# Substitutions in a minibinder against a Trypanosoma cruzi kinase domain protein

The starting design is a 66-residue, three-helix minibinder that sits mainly with its second and third helices against the target, a tRNA ligase kinase domain-containing protein from Trypanosoma cruzi.

Target sequence, possibly one domain of the protein: MHYEPSGDDAVTSDPDAVVCVGPQGCGKSTFCRTLYALLRQAGLSPCWINQDEAGGGRHFLGAIRRAQRGGHTHLIIDKMNLDEAARDGYADLGLRALTVVWSHPDGTDALVDICFDRVRRRGSAHRTFKADRGEGRRVRQTLLGCATRCRPPTEAPLVEVGVADDTATIARRVWAELSARGLTDIPEI

Starting design: NEFEDFSEEDKEEFLKFVKEHGLDPNNPDDHEKIFDVAENDGSDETMLTFGRILQVYKEQVEKAQQ

Backbone model:
């Protein structure tokens, strides 16, 4: 082409996004850290987007938009994402998203029991338990509220993972899906 | 008073958050919406704290109706 190309001809690839869906204590943060490290070790450019980095929930979508323009190969969207409206917001951005959903084969109460144990084990110094006289009763009620309000994602591709699954196993499953979708040759882990 | 179990900072942050969304934790009609906005707009830790504070309001409204 010797002449001015159209703007469509200059379109670059959008990053692959990994969207986590799960309540507090399900293992999202550990998984996100593990995936981030694996992508970095493979020479890729992940961006890990979470509440601490975004400065609040209302700024989270803006942080994703900025990361889309940042030249990253991958986005790791580390939020509960239990609210369907929030996930619809991601679809409106046109993200190439792989959704990772934490669940338990015995249902919501079993999921919450594991999440509660993990939140509780983060220590007696955790602010959440210092003021709870019912041995975490209100913590459990909040976790249950979050988990029961989650409408299962229907978008594809989706990876459903067990809350009790080993983090390395989860990361390998997600890695395989990213490799199958992306244009990058990801080394075997 | 069960609110005494929360730091003044946490109680102030919760009330500011609810007010910014135009909601009232003493109004039982607002309780589901408060939960929704806390879940969507809060961090994981903020959601746990705000959910607990909201539960205290729910319990007190329930007691007042008995």
């Amino acid at each position: 082409m010797h002449y001015e190309p159209s703007g469509d001809d200059a379109v670059t690839s959008d990053p692959d996004a990994v969207v986590c869906v799960g309540p507090q204590g399900c293992g999202k943060s550990t998984f996100c850290r593990t995936l981030y490290a694996l992508l970095r070790q493979a020479g890729l450019s992940p961006c890990w987007i979470n509440q601490d980095e975004a400065g609040g929930g209302r700024h989270f979508l803006g942080a994703i938009r900025r990361a889309q323009r940042g030249g990253h190969t991958h986005l790791i969207i580390d939020k509960m994402n239990l609210d369907e409206a929030a996930r619809d917001g991601y679809a409106d951005l046109g993200l190439r998203a792989l959704t990772v959903v934490w669940s338990h084969p015995d249902g919501t109460d079993a999921l919450v029991d594991i999440c509660f144990d993990r939140v509780r084990r983060r220590g007696s110094a955790h602010r959440t338990f210092k003021a709870d006289r019912g041995e975490g009763r209100r913590v459990r009620q909040t976790l249950l509220g979050c988990a029961t309000r989650c409408r299962p994602p229907t978008e594809a591709p989706l990876v459903e993972v067990g809350v009790a699954d080993d983090t390395a196993t989860i990361a390998r499953r997600v890695w395989a899906e990213l490799s199958a979708r992306g244009l990058t040759d990801i080394p075997e882990i | 008073n069960e609110f005494e179990d929360f730091s003044e900072e946490d109680k102030e942050e919760f009330l500011k958050f609810v007010k910014e969304h135009g909601l009232d934790p003493n109004n039982p009609d607002d309780h589901e919406k408060i939960f929704d906005v806390a879940e969507n707009d809060g961090s994981d830790e903020t959601m746990l704290t705000f959910g607990r504070i909201l539960q205290v309001y729910k319990e007190q409204v329930e007691k007042a109706q008995q």

On binder helix 2, Phe35 rests against target Cys146, and three acidic side chains pair with target Arg149. On helix 3, Asp44 pairs with target Lys28, and Leu48 lies against target Val119 and Leu143. All structures and outcomes here are computed, with nothing measured in a laboratory.

## 1. N40H and G42A

Binder Asn40 and Gly42 make backbone hydrogen bonds to target Lys79 and Gln51, respectively. Following N40H and G42A, the binder is predicted to bind more tightly, and this candidate becomes the running best. Both bonds persist, while His40 adds a hydrogen bond to target Asp83 and packs against Ala85 and Ala86. This wider footprint may help, though Ala42 could also stiffen its loop.

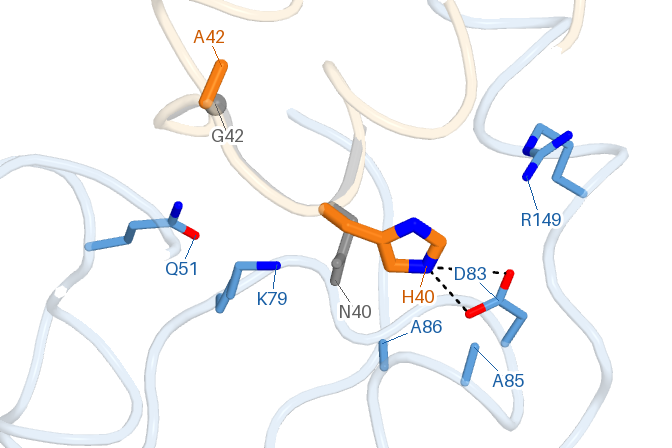
N40H and G42A near target Gln51, Lys79 and Asp83, with old side chains gray, new ones orange and target residues blue. These views use one predicted model apiece and draw its polar contacts as dashes; a bond that most other predictions lack is treated as absent in the text.

## 2. L48F and Q55L

Binder Leu48 contacts target Gln24, Val119, Thr142 and Leu143, while Gln55 meets Arg138 and Gln141. The likely effect of these substitutions is weaker predicted binding, so neither is kept. Leu55 retains both partners, but Phe48 loses Val119, suggesting that a rigid ring fits this site less well.

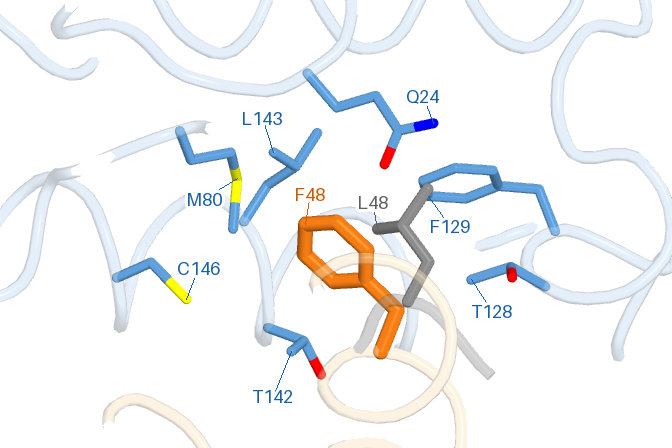
L48F among target Gln24, Thr142 and Leu143.

## 3. H40Q and G51K

Binder His40 bonds to target Lys79 and Asp83, and Gly51 in helix 3 grazes target Thr142. The model suggests that this pair leaves affinity far lower, and it is discarded. The binder cannot be placed reliably, so contacts offer no explanation.

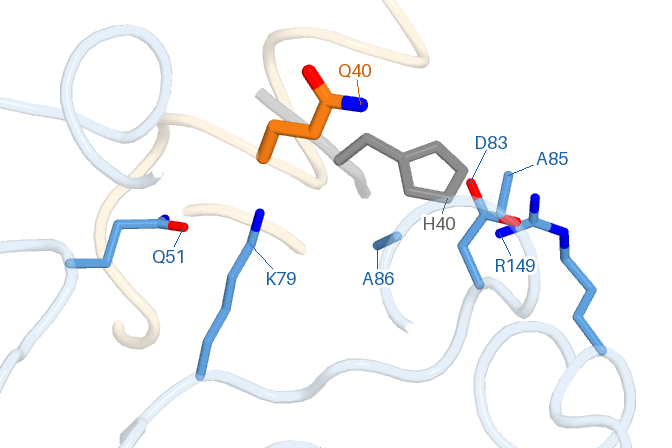
H40Q with target Lys79, Asp83, Ala85 and Ala86.

## 4. E39I, D41E and T49I

Binder Glu39 touches target Leu82 and pairs with Arg149, but lies near the like-charged Asp83. Binder Asp41 bonds through its backbone to target Gln51 and Gly57; Thr49 has no consistent partner. Together, the substitutions are predicted to stabilize the complex, and all are carried forward.

Ile39 packs against target Leu82, Cys146 and Arg149, Ile49 reaches Arg127 and Thr128, and Glu41 keeps only the Gln51 bond. Added nonpolar contact and reduced repulsion plausibly outweigh the lost salt bridge.

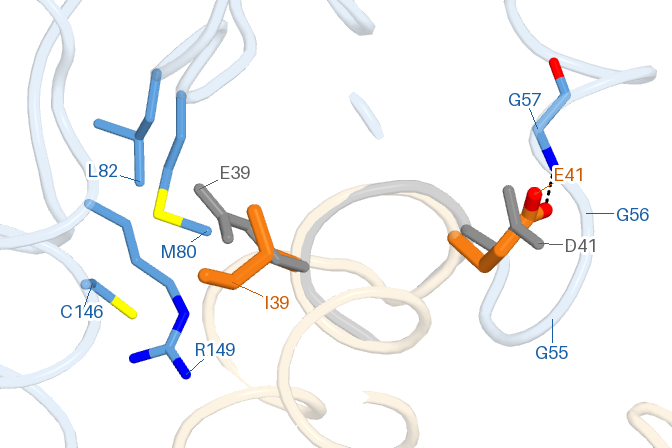
E39I and D41E beside target Gly57, Leu82, Cys146 and Arg149.

## 5. D10N, L48R and R52M

Binder Asp10 pairs with target Arg127, Leu48 occupies the Val119 and Leu143 patch, and Arg52 bonds to the backbone of Thr128 and Lys130. With these substitutions, the binder is expected to bind less tightly, and the running best stands. The salt bridge and both hydrogen bonds disappear, although Met52 makes a backbone bond to target Thr142. Arg48 bonds to target Gln24 but leaves Leu143, and its charge probably suits this patch poorly.

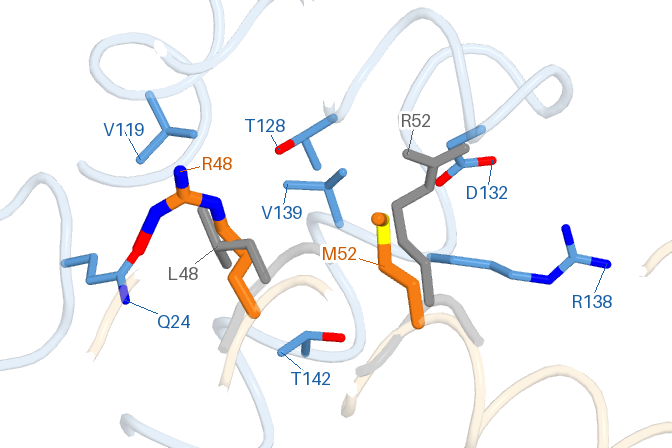
R52M and L48R near target Gln24, Val119, Thr128 and Val139.

## 6. D36N, D44A and I49M

Binder Asp36 and Asp44 form salt bridges with target Arg149 and Lys28, and Ile49 lies against Arg127 and Thr128. Modelled binding gets weaker, so the candidate is dropped. Asn36 still hydrogen-bonds to Arg149, Ala44 merely packs against target Gln24, and Met49 hardly reaches Arg127. Removing two charge pairs from a basic surface is a likely cost.

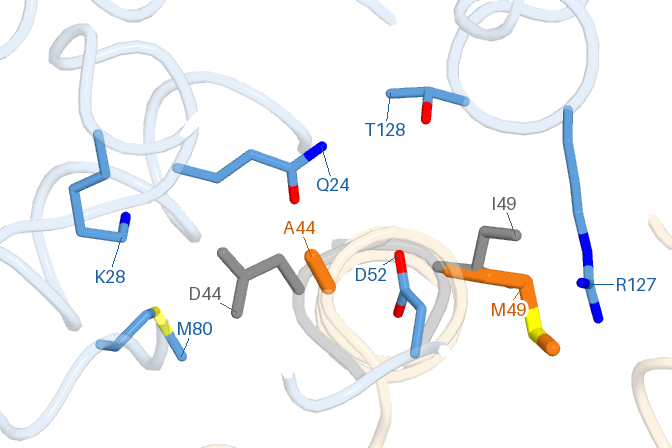
D44A and I49M near target Gln24, Lys28 and Arg127.

## 7. E41D and R52Q

Binder Glu41 makes a backbone bond to target Gln51, while Arg52 bonds to Thr128 and Lys130 and rests on Arg138 and Val139. The model suggests that the pair leaves affinity higher than before, and both join the running best.

The restored Asp41 regains target Gly57. Gln52 keeps the Thr128 backbone bond and the packing against Arg138 and Val139, and binder Phe6, Ser7 and Glu45 gain contacts. A neutral amide may help by preserving hydrogen bonding without placing positive charge beside Arg138.

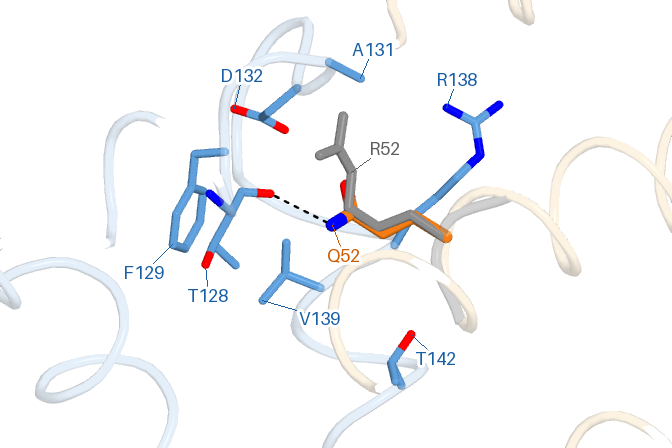
R52Q beside target Thr128, Arg138 and Val139.

## 8. E2P and K11V

Binder Glu2, in the N-terminal loop, pairs with target Arg138; Lys11 in helix 1 has no regular partner. The computed outcome is a complex of about the same stability, and neither substitution is retained. Neither new residue engages the target, so the Glu2 salt bridge appears dispensable.

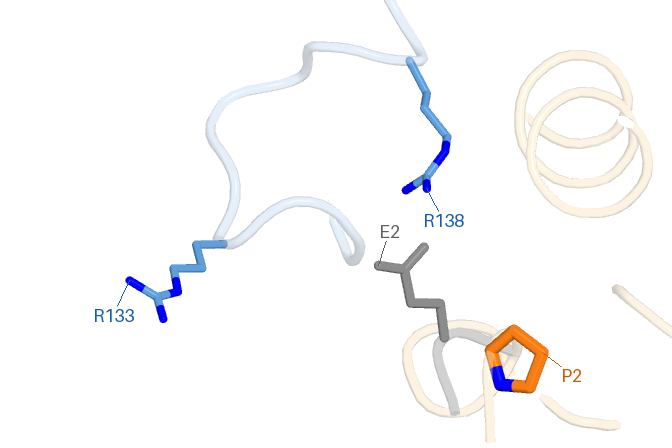
E2P near target Arg133 and Arg138.

## 9. N1E, M47H and I49Y

Binder Asn1 brushes target Arg133, while Met47 and Ile49 in helix 3 touch Cys146 and Arg127. Following these substitutions, the binder is predicted to bind less tightly, and they are set aside. Glu1 has no stable contact, Tyr49 keeps Arg127, and His47 trades Cys146 for target Gln24 and Met80. Binder Ile39 also loses Cys146, so a polar residue at 47 may disturb the nonpolar packing.

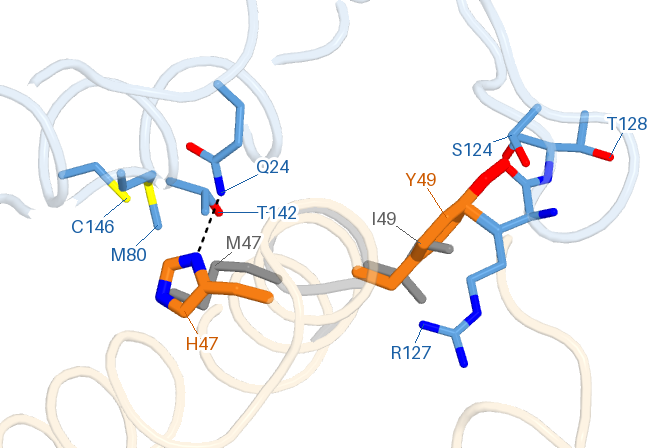
M47H and I49Y among target Gln24, Met80, Arg127 and Cys146.

## 10. D5H and H21E

Binder Asp5 touches target Ala131 and pairs with Arg133; His21 in helix 1 skims Arg58. Predicted binding gets neither stronger nor weaker, leaving the running best in place. His5 keeps both partners, with a hydrogen bond perhaps compensating for the salt bridge, and Glu21 makes no lasting contact.

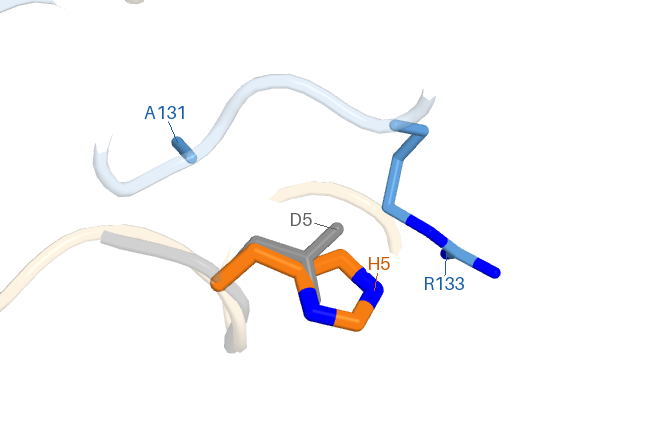
D5H beside target Ala131 and Arg133.

## 11. D10E and E32A

Binder Asp10 in helix 1 and Glu32 in helix 2 pair with target Arg127 and Arg149. The model suggests that affinity stays about where it was, so neither change is adopted. Glu10 switches to target Lys130, and Ala32 scarcely meets Arg149. Binder Asp36 still pairs with that arginine, which may suffice.

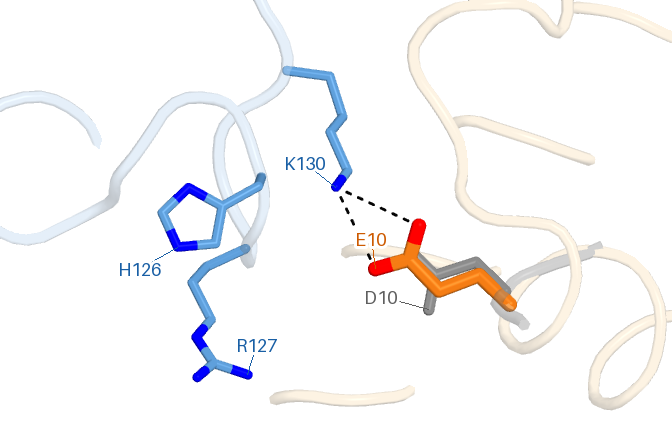
D10E near target Arg127 and Lys130.

## 12. E32L and Q55Y

Binder Glu32 pairs with target Arg149, and Gln55 leans on Arg138. The substitutions leave the computed stability of the complex essentially unchanged and are not kept. Leu32 loses the salt bridge, while Tyr55 adds packing against target Gln141 and Thr142 and bonds to the Gln141 backbone. These changes may cancel, or each may matter little.

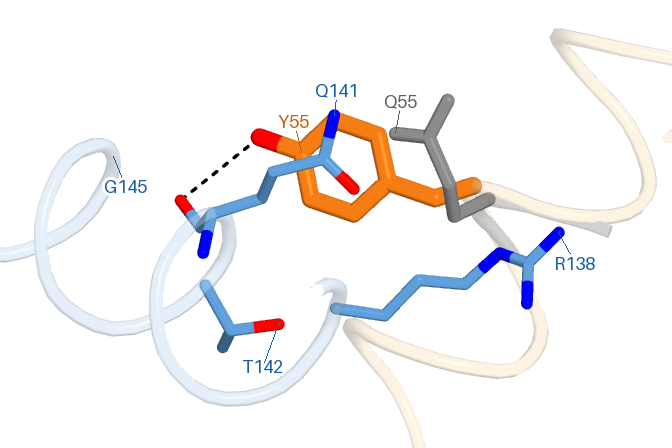
Q55Y beside target Arg138, Gln141 and Thr142.

## 13. F6I, F35W and L48V

Binder Phe6 touches target Ala131, Phe35 lies along Thr142, Gly145, Cys146 and Arg149, and Leu48 reaches Val119, Thr142 and Leu143. With these substitutions, the binder is expected to bind far less tightly, and all are rejected. Ile6 disengages, Trp35 keeps the same partners, and Val48 retains only target Gln24 and Thr128. Valine is probably too short for the site, although its effect is not isolated.

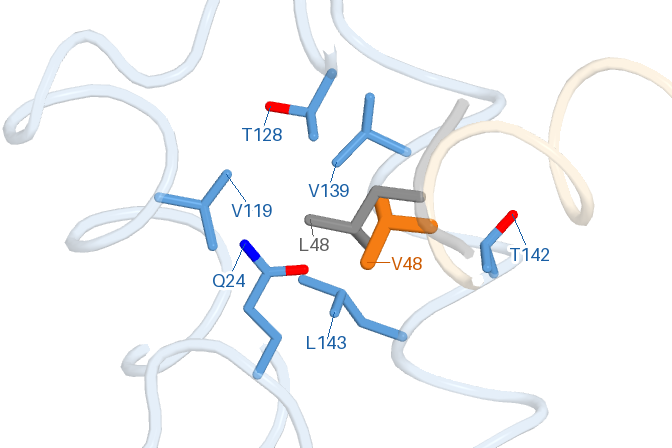
L48V among target Gln24, Val119, Thr128 and Leu143.

## 14. D44T and M47D

Binder Asp44 engages target Gln24 and Lys28, and Met47 touches Cys146. The likely effect is weaker modelled binding, so the running best holds. Thr44 shifts to target Gln51 and Asp52, and Asp47 makes only glancing contacts. Losing the Lys28 salt bridge, the methionine packing or both could explain the decline.

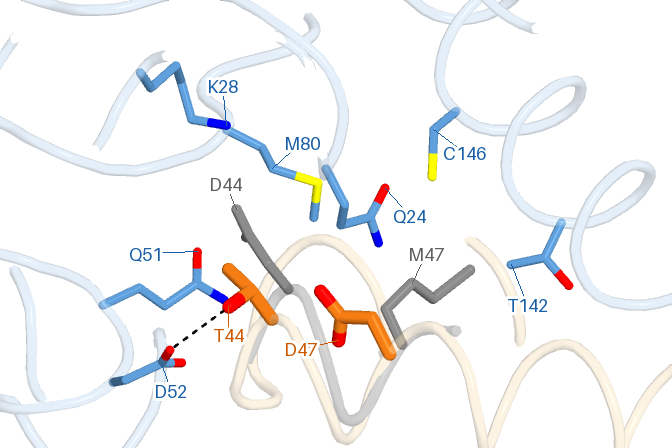
D44T and M47D near target Lys28, Gln51, Asp52 and Cys146.

## 15. E2R and H21Q

Binder Glu2 pairs with target Arg138, and His21 lies just within reach of Arg58. The model suggests that affinity remains much as before, and the candidate is not carried forward. Neither replacement holds a target contact, again implying that these positions contribute little.

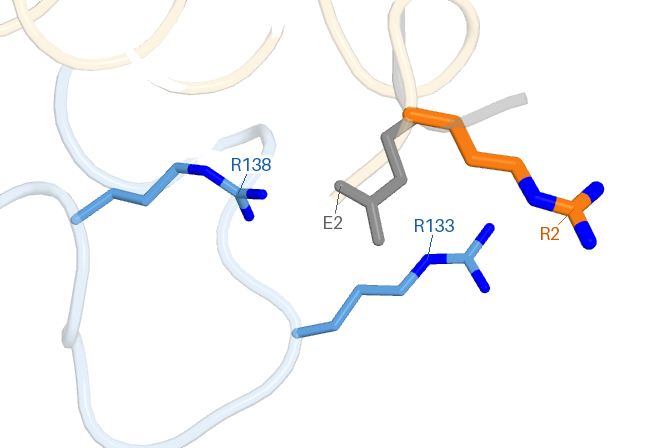
E2R near target Arg133 and Arg138.

## 16. E4D, E32D and D41E

Binder Glu4 has no persistent partner, Glu32 pairs with target Arg149, and Asp41 bonds to target Gln51 and Gly57. The predicted outcome is a similarly stable complex, and the running best is unchanged. Asp4 remains free, Asp32 keeps the salt bridge and Glu41 keeps both backbone bonds. Either acid seems acceptable at 41, which points indirectly to R52Q as the source of the gain in candidate 7.

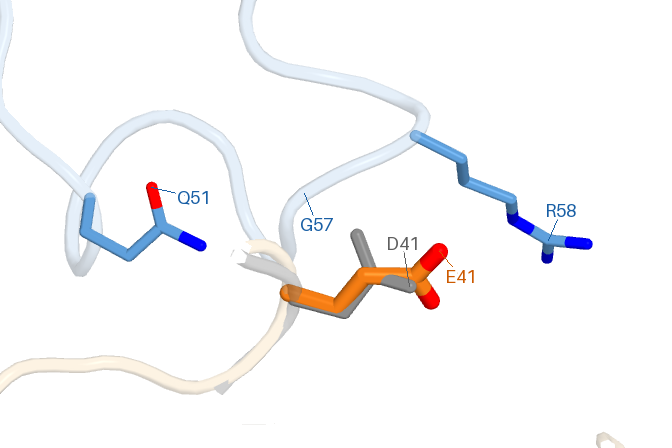
D41E beside target Gln51, Gly57 and Arg58.

## The best design and what the target favors

Candidate 7 is the best overall, with far stronger predicted binding than the start. It carries E39I, N40H, G42A, T49I and R52Q.

Final design: NEFEDFSEEDKEEFLKFVKEHGLDPNNPDDHEKIFDVAIHDASDETMLIFGQILQVYKEQVEKAQQ

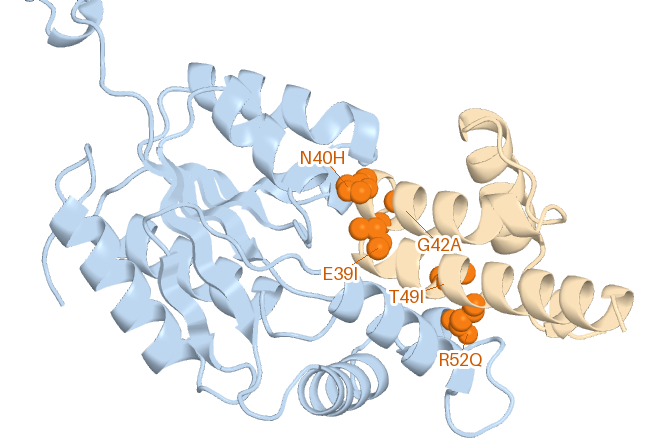
The final complex, with the target pale blue, the binder pale orange and side chains that differ from the start as orange spheres.

The predictions favor a nonpolar center of binder Phe35, Ile39, Met47 and Leu48 against target Leu82, Val119, Leu143 and Cys146, with Ile49 beside target Arg127. Around it they favor histidine at 40 toward target Asp83, alanine in the loop at 42, and a neutral hydrogen-bond donor at 52 toward the target Thr128 backbone. Binder acids at 36, 44, 45 and 59 complement the basic target surface, whereas the salt bridges from positions 2, 5 and 32 appear optional.

Because substitutions came in groups, these preferences remain inferences. The predictions argue most consistently against aromatic, charged or shorter replacements for binder Leu48, polar residues at 47, and removal of the acid at 44.